# Editing a minibinder against a Paracoccus DUF2218 protein

The target was a DUF2218 domain-containing protein from Paracoccus.

Target sequence: MQEQSLRTGRFETPNAAKYVTQLCKHFGHKVPASIEGNRGQVTFAIGAAVMVADDAALTVTLSGSDAEALAQMQQTIDDHLQRFAFREDFSGMTWGAAT

Starting binder sequence: QILDEKYVLEKGLKDFEEYLSIGGPEGSPRELLENFYKDEIRLAKLNNPDGKLSEEEKEYLKLMYKLMKKNWKEIEKLVKKYKKKKKKKLKKKQ

A model of the two together, with the target as the first chain:
């Protein structure tokens, strides 16, 4: 039986669609990635990330087999957003919002 | 397990160019290459079910980094190219 845990993060920004594109292009160089509209998906061996953009925010939902996998993916997303959102005052997504 | 150095270098340079093209803050060629290498390690781990590098991946990445450092002029060229592109974009937006 496969157990999956979810972690959702939110970053309020008017530039969410740009960040979905940058994240998917970056990760897609090594792992399967796709973009459809304002939604991106990246599949890692340790889990997956679904990224959704609207006019107000970027929402990232991670799924993984355990807390270590989620933490690794969470840190990876935050580090790359730090890089891509260098012109904003990005200090990490708000992770752990229950949904 | 036999690594073709020409292939490893060419792929490393191509991947580094893509890394630079996607965006991010400016930095020295050394800083940018180091951050690229760290990112390549992270991505390789994410592509393994146990979240760890295989011995083959460790050898590949070490060789790639070594070869890229040995070809420093190419690294400087790529960073300079993307610095120029970034300046051009900024002028057009003004």
């Amino acid at each position: 039986m496969q157990e999956q845990s979810l972690r959702t993060g939110r970053f309020e920004t008017p530039n969410a669609a740009k960040y979905v594109t940058q994240l998917c292009k970056h990760f897609g160089h090594k792992v399967p990635a796709s973009i459809e509209g304002n939604r991106g998906q990246v599949t890692f061996a340790i889990g997956a990330a679904v990224m959704v953009a609207d006019d107000a925010a970027l929402t990232v939902t991670l799924s993984g087999s355990d807390a270590e996998a989620l933490a690794q993916m969470q840190q990876t997303i935050d580090d790359h957003l730090q890089r891509f959102a260098f012109r904003e005052d990005f200090s990490g997504m708000t992770w752990g919002a229950a949904t | 397990q036999i690594l073709d150095e020409k292939y490893v270098l060419e792929k490393g340079l191509k991947d580094f160019e893509e890394y630079l093209s996607i965006g991010g803050p400016e930095g020295s060629p050394r800083e940018l290459l180091e951050n690229f290498y760290k990112d390549e390690i992270r991505l390789a781990k994410l592509n393994n079910p146990d979240g760890k590098l295989s011995e083959e991946e460790k050898e590949y990445l070490k060789l790639m980094y070594k070869l890229m450092k040995k070809n420093w002029k190419e690294i400087e060229k790529l960073v300079k190219k993307y610095k120029k592109k970034k300046k051009k974009k900024l002028k057009k937006k003004q």

All structures and binding outcomes described here came from a predictive model and were not measured.

## 1. Glu40→His

Glu40→His, in helix 2 of the starting binder, gave a predicted loss. Glu40 had formed a salt bridge with target Lys30 and a hydrogen bond to target His29. The model could not place the variant reliably, so its new contacts were unknown. Histidine is mostly uncharged, and probably made a poor partner for the lysine. The starting design remained the template, the best design so far and the base for further edits.

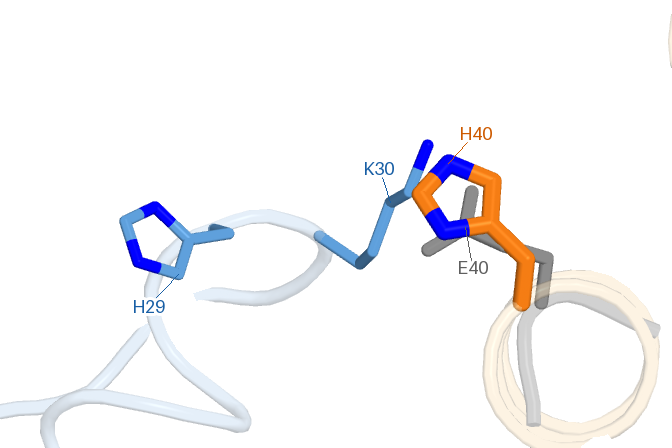
Glu40→His near target His29 and Lys30, with the old side chain in gray, the new one in orange and target residues in blue. Only one of the repeated predictions is pictured each time, with dashes for its possible hydrogen bonds; the text counts only contacts that most of the models share.

## 2. Gly23→Trp/Arg42→Ile

The Gly23→Trp/Arg42→Ile variant was less likely to bind, by the model, and was dropped. In the template, the backbone of loop residue Gly23 hydrogen-bonded to target Arg83, while Arg42 in helix 2 lay against target Thr76 and formed a salt bridge with target Asp79. No dependable complex emerged for the variant. Tryptophan may have crowded the loop, and isoleucine offered the aspartate no polar partner, but the two effects could not be separated.

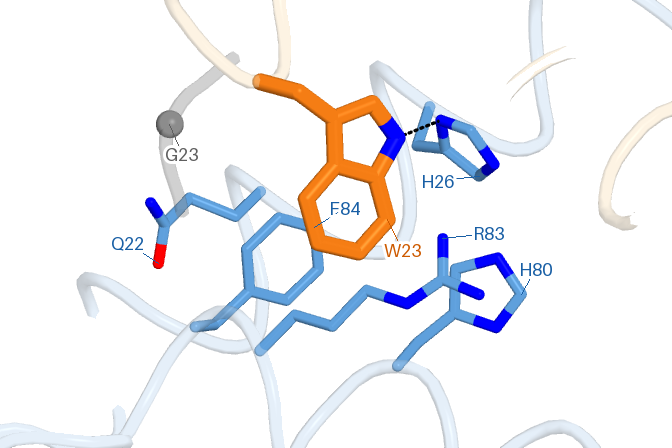
Gly23→Trp, with target Gln22, His26, His80, Arg83 and Phe84.

## 3. Leu20→Gln/Pro49→Leu

Leu20→Gln/Pro49→Leu left predicted binding about the same. Binder position 20, in helix 1, only grazed target Arg83 with either side chain. Binder loop residue Pro49 had brushed target Ala45 and Ile46, and leucine settled more fully against Ala45 without evident benefit. Both positions appeared peripheral, and neither edit was kept.

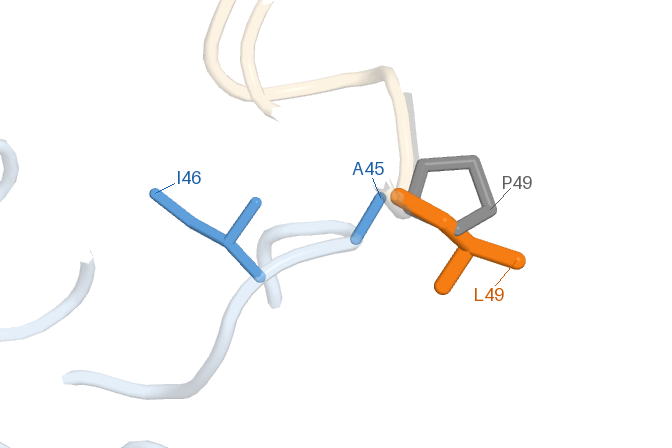
Pro49→Leu beside target Ala45 and Ile46.

## 4. Glu40→Gln

A predicted loss followed Glu40→Gln, and the template stood. Glutamine keeps the size of glutamate and can still hydrogen-bond, but it cannot reproduce the salt bridge with target Lys30. The variant's placement was too uncertain to read contacts from. Taken with variant 1, the result suggested that negative charge mattered at binder position 40.

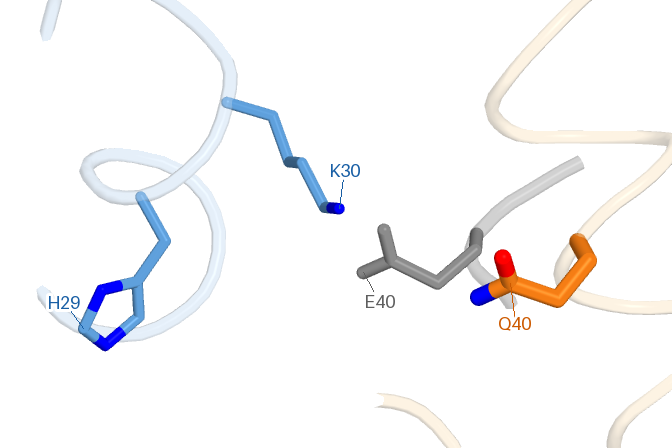
Glu40→Gln, with target His29 and Lys30.

## 5. Ile22→Asp/Gly24→Leu

By the model, Ile22→Asp/Gly24→Leu made the design less likely to bind. Ile22, in helix 1, had rested against target Gln22, His26 and Phe84, with a backbone hydrogen bond to Gln22. Aspartate retained only the contact with Phe84. In the binder's adjoining loop, Gly24 had skimmed target Arg83 and Phe86, and leucine skimmed only Arg83.

The changes spread to neighbors. Binder Tyr19 and Gly23 lost their backbone hydrogen bonds to target Arg83, binder Pro25 left target Phe86, and binder Lys93 came near the similarly charged target Arg87. Either edit could have unsettled this region, and the pair was not carried forward.

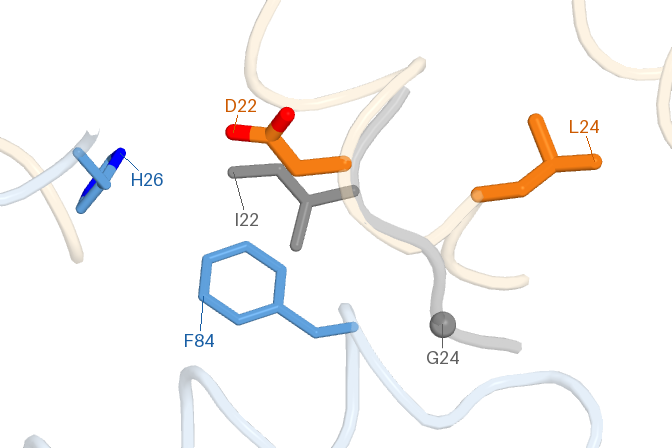
Ile22→Asp/Gly24→Leu near target His26 and Phe84, with the old binder laid onto the new pose.

## 6. Asp39→Ala/Pro49→Leu

Asp39→Ala/Pro49→Leu produced a large predicted loss and was discarded. From helix 2, Asp39 had hydrogen-bonded to target His26 and His80, which the methyl side chain of alanine cannot do. The model found no convincing arrangement for the complex. Because Pro49→Leu had been tolerated in variant 3, removal of the aspartate was the likelier cause, although it was never tested alone.

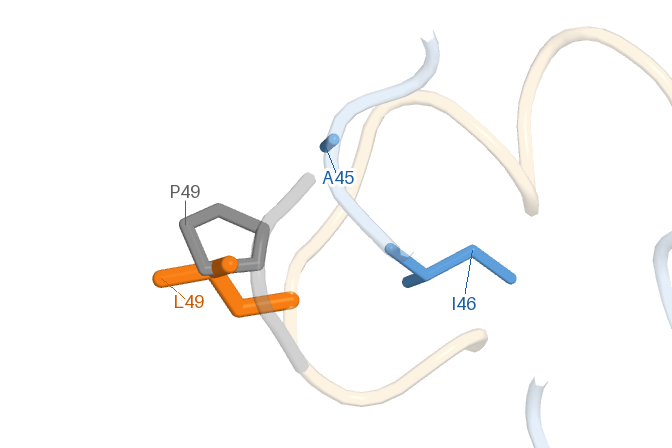
Pro49→Leu, shown with target Ala45 and Ile46.

## 7. Glu40→Asn/Asn47→Tyr

With Glu40→Asn/Asn47→Tyr, both in helix 2, the design was far less likely to bind, by the model. Asparagine removed the charge that had paired with target Lys30, and tyrosine put a bulky ring where Asn47 had sat against target Val31. Crowding may have compounded the missing charge, but there was no trustworthy pose in which to check this. The template was unchanged.

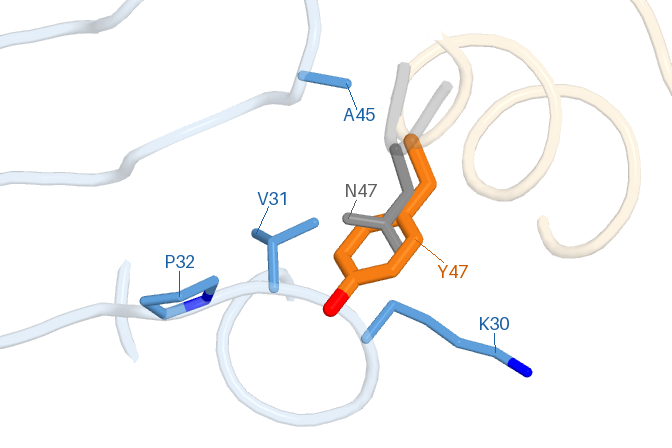
Asn47→Tyr among target Lys30, Val31, Pro32 and Ala45.

## 8. Glu18→Ile/Glu40→Asp

Glu18→Ile/Glu40→Asp was a predicted loss and was not kept. In helix 1, Ile18 still lay against target His29 but lacked the hydrogen bond that Glu18 had made to it. Binder Asp40 preserved the salt bridge with target Lys30, yet this shorter acid also gave up a hydrogen bond to His29. Keeping the charge at position 40 was therefore not enough in this pair, possibly because the histidine had lost polar partners.

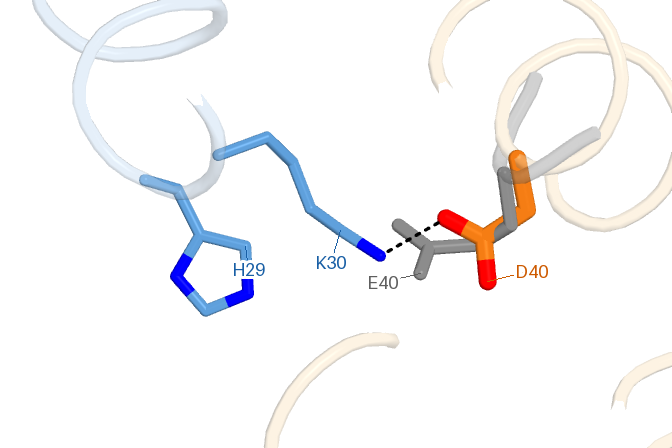
Glu40→Asp beside target His29 and Lys30.

## 9. Asn47→Gly

Asn47→Gly made little difference to predicted binding, and the template was retained. Where asparagine had packed against target Val31, glycine made only glancing contact with target Val31 and Ala45. The salt bridge between binder Asp15 and target Lys30 also disappeared. Neither that bridge nor the asparagine side chain seemed essential here.

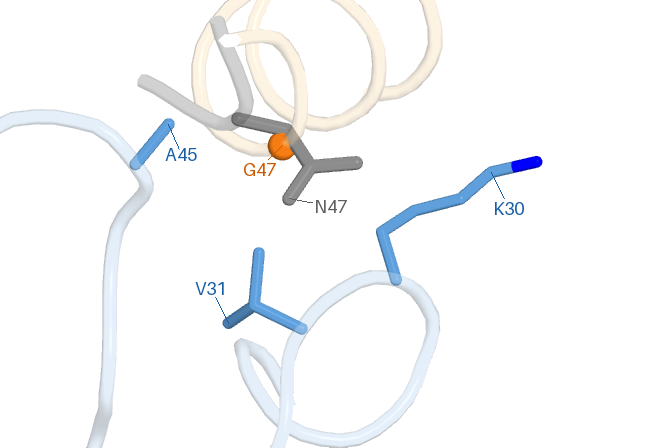
Asn47→Gly, with target Lys30, Val31 and Ala45.

## 10. Tyr19→Phe/Gly23→Glu

The model judged Tyr19→Phe/Gly23→Glu less likely to bind, so it was set aside. Tyr19 in helix 1 and Gly23 in the following loop had both made backbone hydrogen bonds to target Arg83, and the tyrosine had also packed against it. The variant could not be positioned with confidence. Phenylalanine removes only a hydroxyl, whereas glutamate adds bulk and charge and restricts the backbone. A need for glycine at position 23 would fit both this result and variant 2, though neither isolated it.

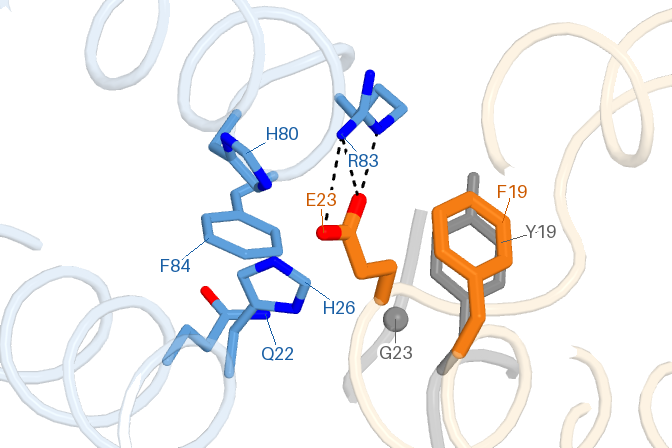
Tyr19→Phe/Gly23→Glu, with target Gln22, His26, His80, Arg83 and Phe84.

## 11. Arg42→Gln/Lys93→Leu

Arg42→Gln/Lys93→Leu brought a predicted gain and became the new template. Binder Gln42 stayed against target Thr76 and replaced the arginine's salt bridge to target Asp79 with hydrogen bonds to both residues. A neutral amide apparently suited this polar patch, offering bonds that the isoleucine of variant 2 could not. Binder position 93, in helix 4, had no consistent target contact before or after. The visible change was thus at position 42, but the gain belonged to the pair.

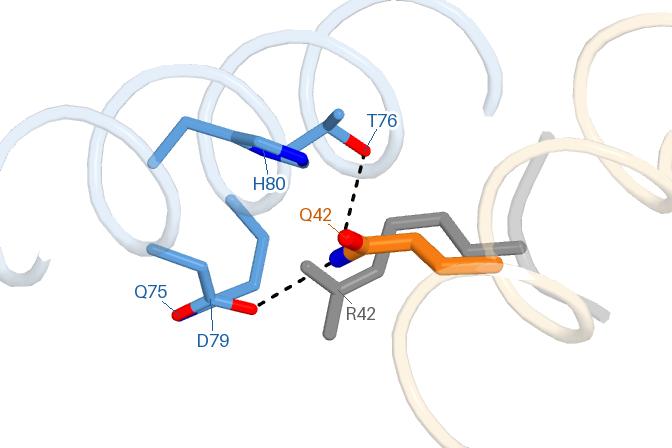
Arg42→Gln near target Gln75, Thr76, Asp79 and His80.

## 12. Tyr19→Met

The Tyr19→Met variant was about as likely to bind as the new template, by the model. Methionine gave up the tyrosine's packing and backbone hydrogen bond with target Arg83 and only brushed target His26. Binder Gly23 and Gln42 lost hydrogen bonds to target Arg83 and Thr76, respectively, and binder Glu18 no longer packed against target His29. Meanwhile, binder Asp39 gained packing against His26 and a salt bridge with Arg83, which may have compensated. Tyrosine was kept.

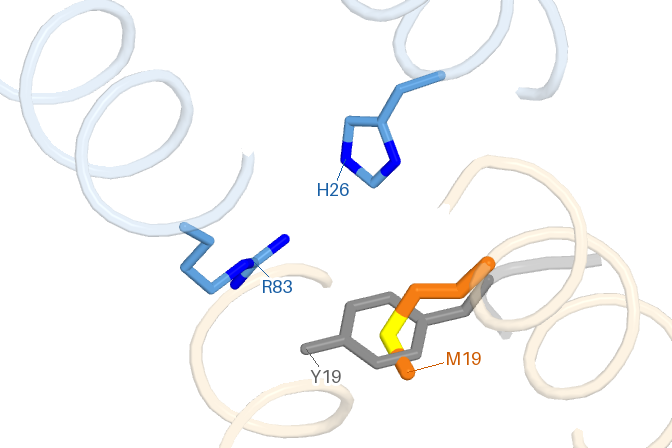
Tyr19→Met, with target His26 and Arg83.

## 13. Ile22→Asp

On its own, Ile22→Asp gave a large predicted gain. Binder Asp22 kept the backbone hydrogen bond to target Gln22 and the packing against target His26 and Phe84. It added a salt bridge with target Lys25 and hydrogen bonds to target His26 and His29. The carboxylate probably satisfied a basic, polar patch that isoleucine could merely cover, outweighing the lost packing on target Gln22 and a lost hydrogen bond from binder Gln42 to target Thr76.

The same edit had been part of a predicted loss in variant 5, where these new bonds did not form. That contrast cast suspicion on Gly24→Leu, although the templates also differed at positions 42 and 93. This variant became the template.

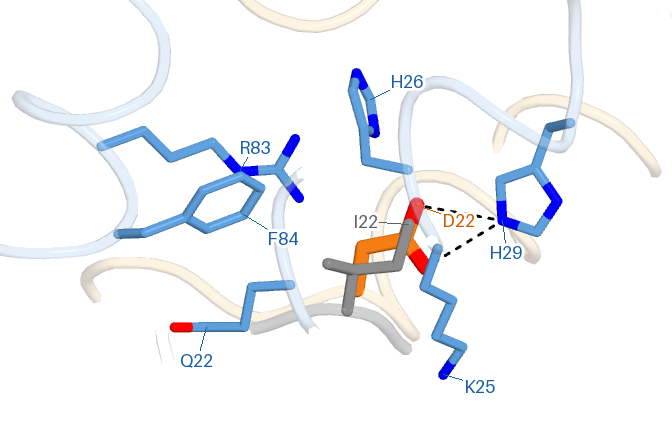
Ile22→Asp among target Gln22, Lys25, His26, His29, Arg83 and Phe84.

## 14. Glu26→Gly

Predicted binding held level with Glu26→Gly, which was not adopted. This binder loop position made no lasting target contact as either residue. Binder Lys86 no longer sat near target Arg87, but separating those like charges brought no evident advantage.

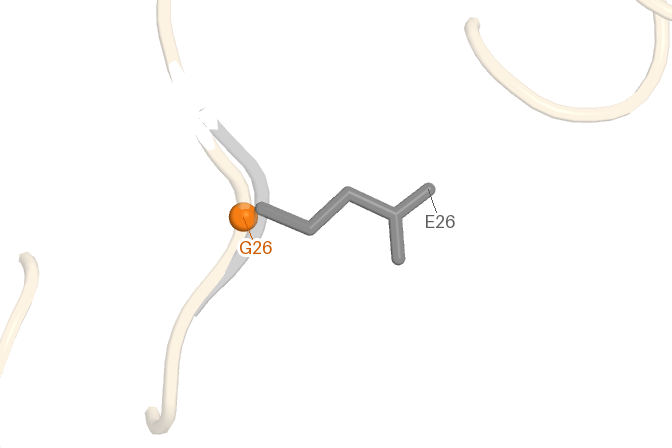
Glu26→Gly, with no target residue close enough to be drawn.

## 15. Leu43→Ile

Leu43→Ile, in helix 2, yielded neither a predicted gain nor a loss. Leucine had rested on target Phe27, and isoleucine kept that contact while also reaching target Lys30. The site seemed to accept either branching pattern in a hydrophobic side chain of this size. The template kept leucine.

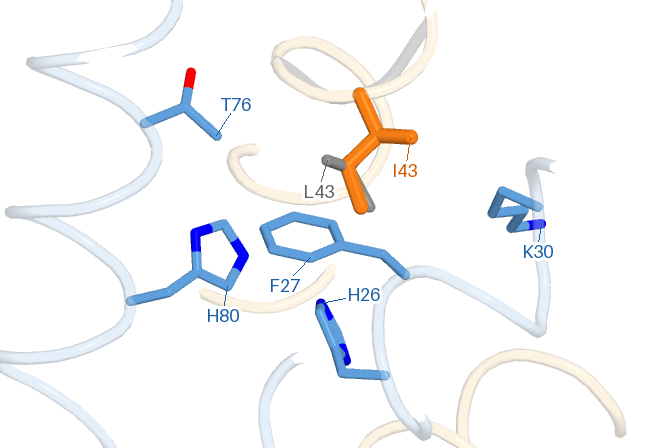
Leu43→Ile, with target His26, Phe27, Lys30, Thr76 and His80.

## 16. Asn48→Ser/Lys86→Tyr

Asn48→Ser/Lys86→Tyr left the design less likely to bind, by the model, and was dropped. Binder loop position 48 stayed at the fringe of target Ala45 and Ile46. In helix 4, Tyr86 lay against target Phe86, replacing a lysine that had been near the positive charge of target Arg87. Binder Leu46 also gained contact with target Met73, and binder Asn47 hydrogen-bonded to the backbone of target Ala45. These contacts looked favorable and did not explain the result.

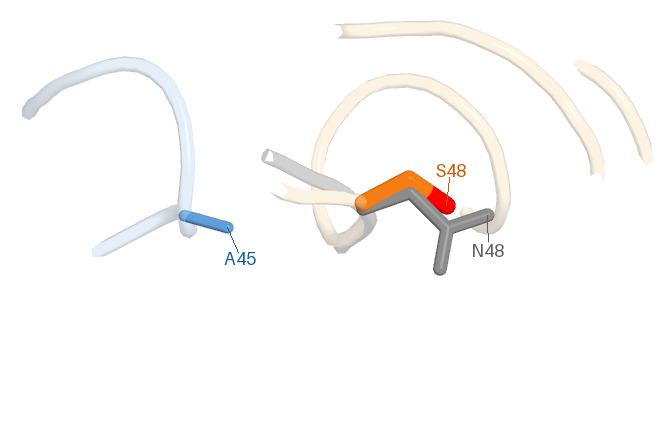
Asn48→Ser beside target Ala45.

## The final design

The best design was variant 13, carrying Ile22→Asp/Arg42→Gln/Lys93→Leu. By the model, it was far more likely to bind than the starting design, and its interface was predicted with confidence.

Final binder sequence: QILDEKYVLEKGLKDFEEYLSDGGPEGSPRELLENFYKDEIQLAKLNNPDGKLSEEEKEYLKLMYKLMKKNWKEIEKLVKKYKKKKKKKLKKLQ

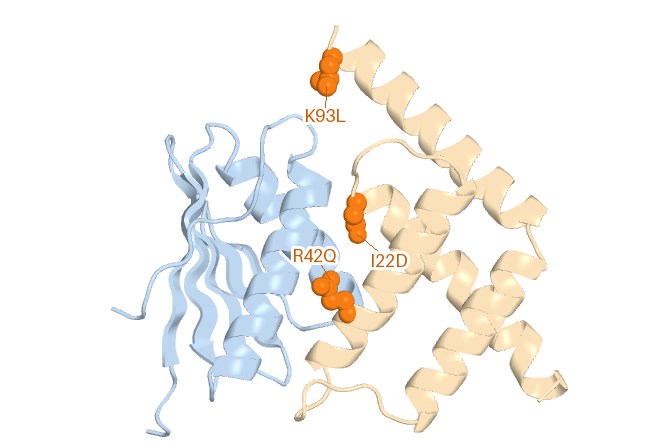
The whole final complex, with the target in pale blue, the binder in pale orange and side chains that differ from the start as orange spheres.

## What the target wants from a binder

The predictions favored acidic side chains facing the target's lysines and histidines. The clearest case was binder Asp22, which engaged target Lys25, His26 and His29. Glutamate was favored at binder position 40, opposite target Lys30, and, on less direct evidence, aspartate at position 39, bonded to target His26 and His80. At binder position 42, the favored design presented a polar glutamine to target Thr76 and Asp79, though it arrived together with Leu93.

Nonpolar contacts completed the modelled interface. Leucine or isoleucine at binder position 43 covered target Phe27. Binder Leu46 packed against target Phe44, Ile46, Gln72 and Thr76 and bonded backbone to backbone with target Ala45 and Ile46, while binder Pro25 met target Arg83 and Phe86. Neither Leu46 nor Pro25 was edited, so their importance was inferred from structure alone.

The predictions argued against neutralizing binder Glu40 and, from paired edits only, against removing Asp39, stripping polar partners from target His29, or putting larger residues at binder Gly23 and Gly24. Extra packing at the margins brought no predicted gain. The model favored a binder that matched the target's charged and hydrogen-bonding groups while keeping its own glycine-rich loop and hydrophobic contacts intact.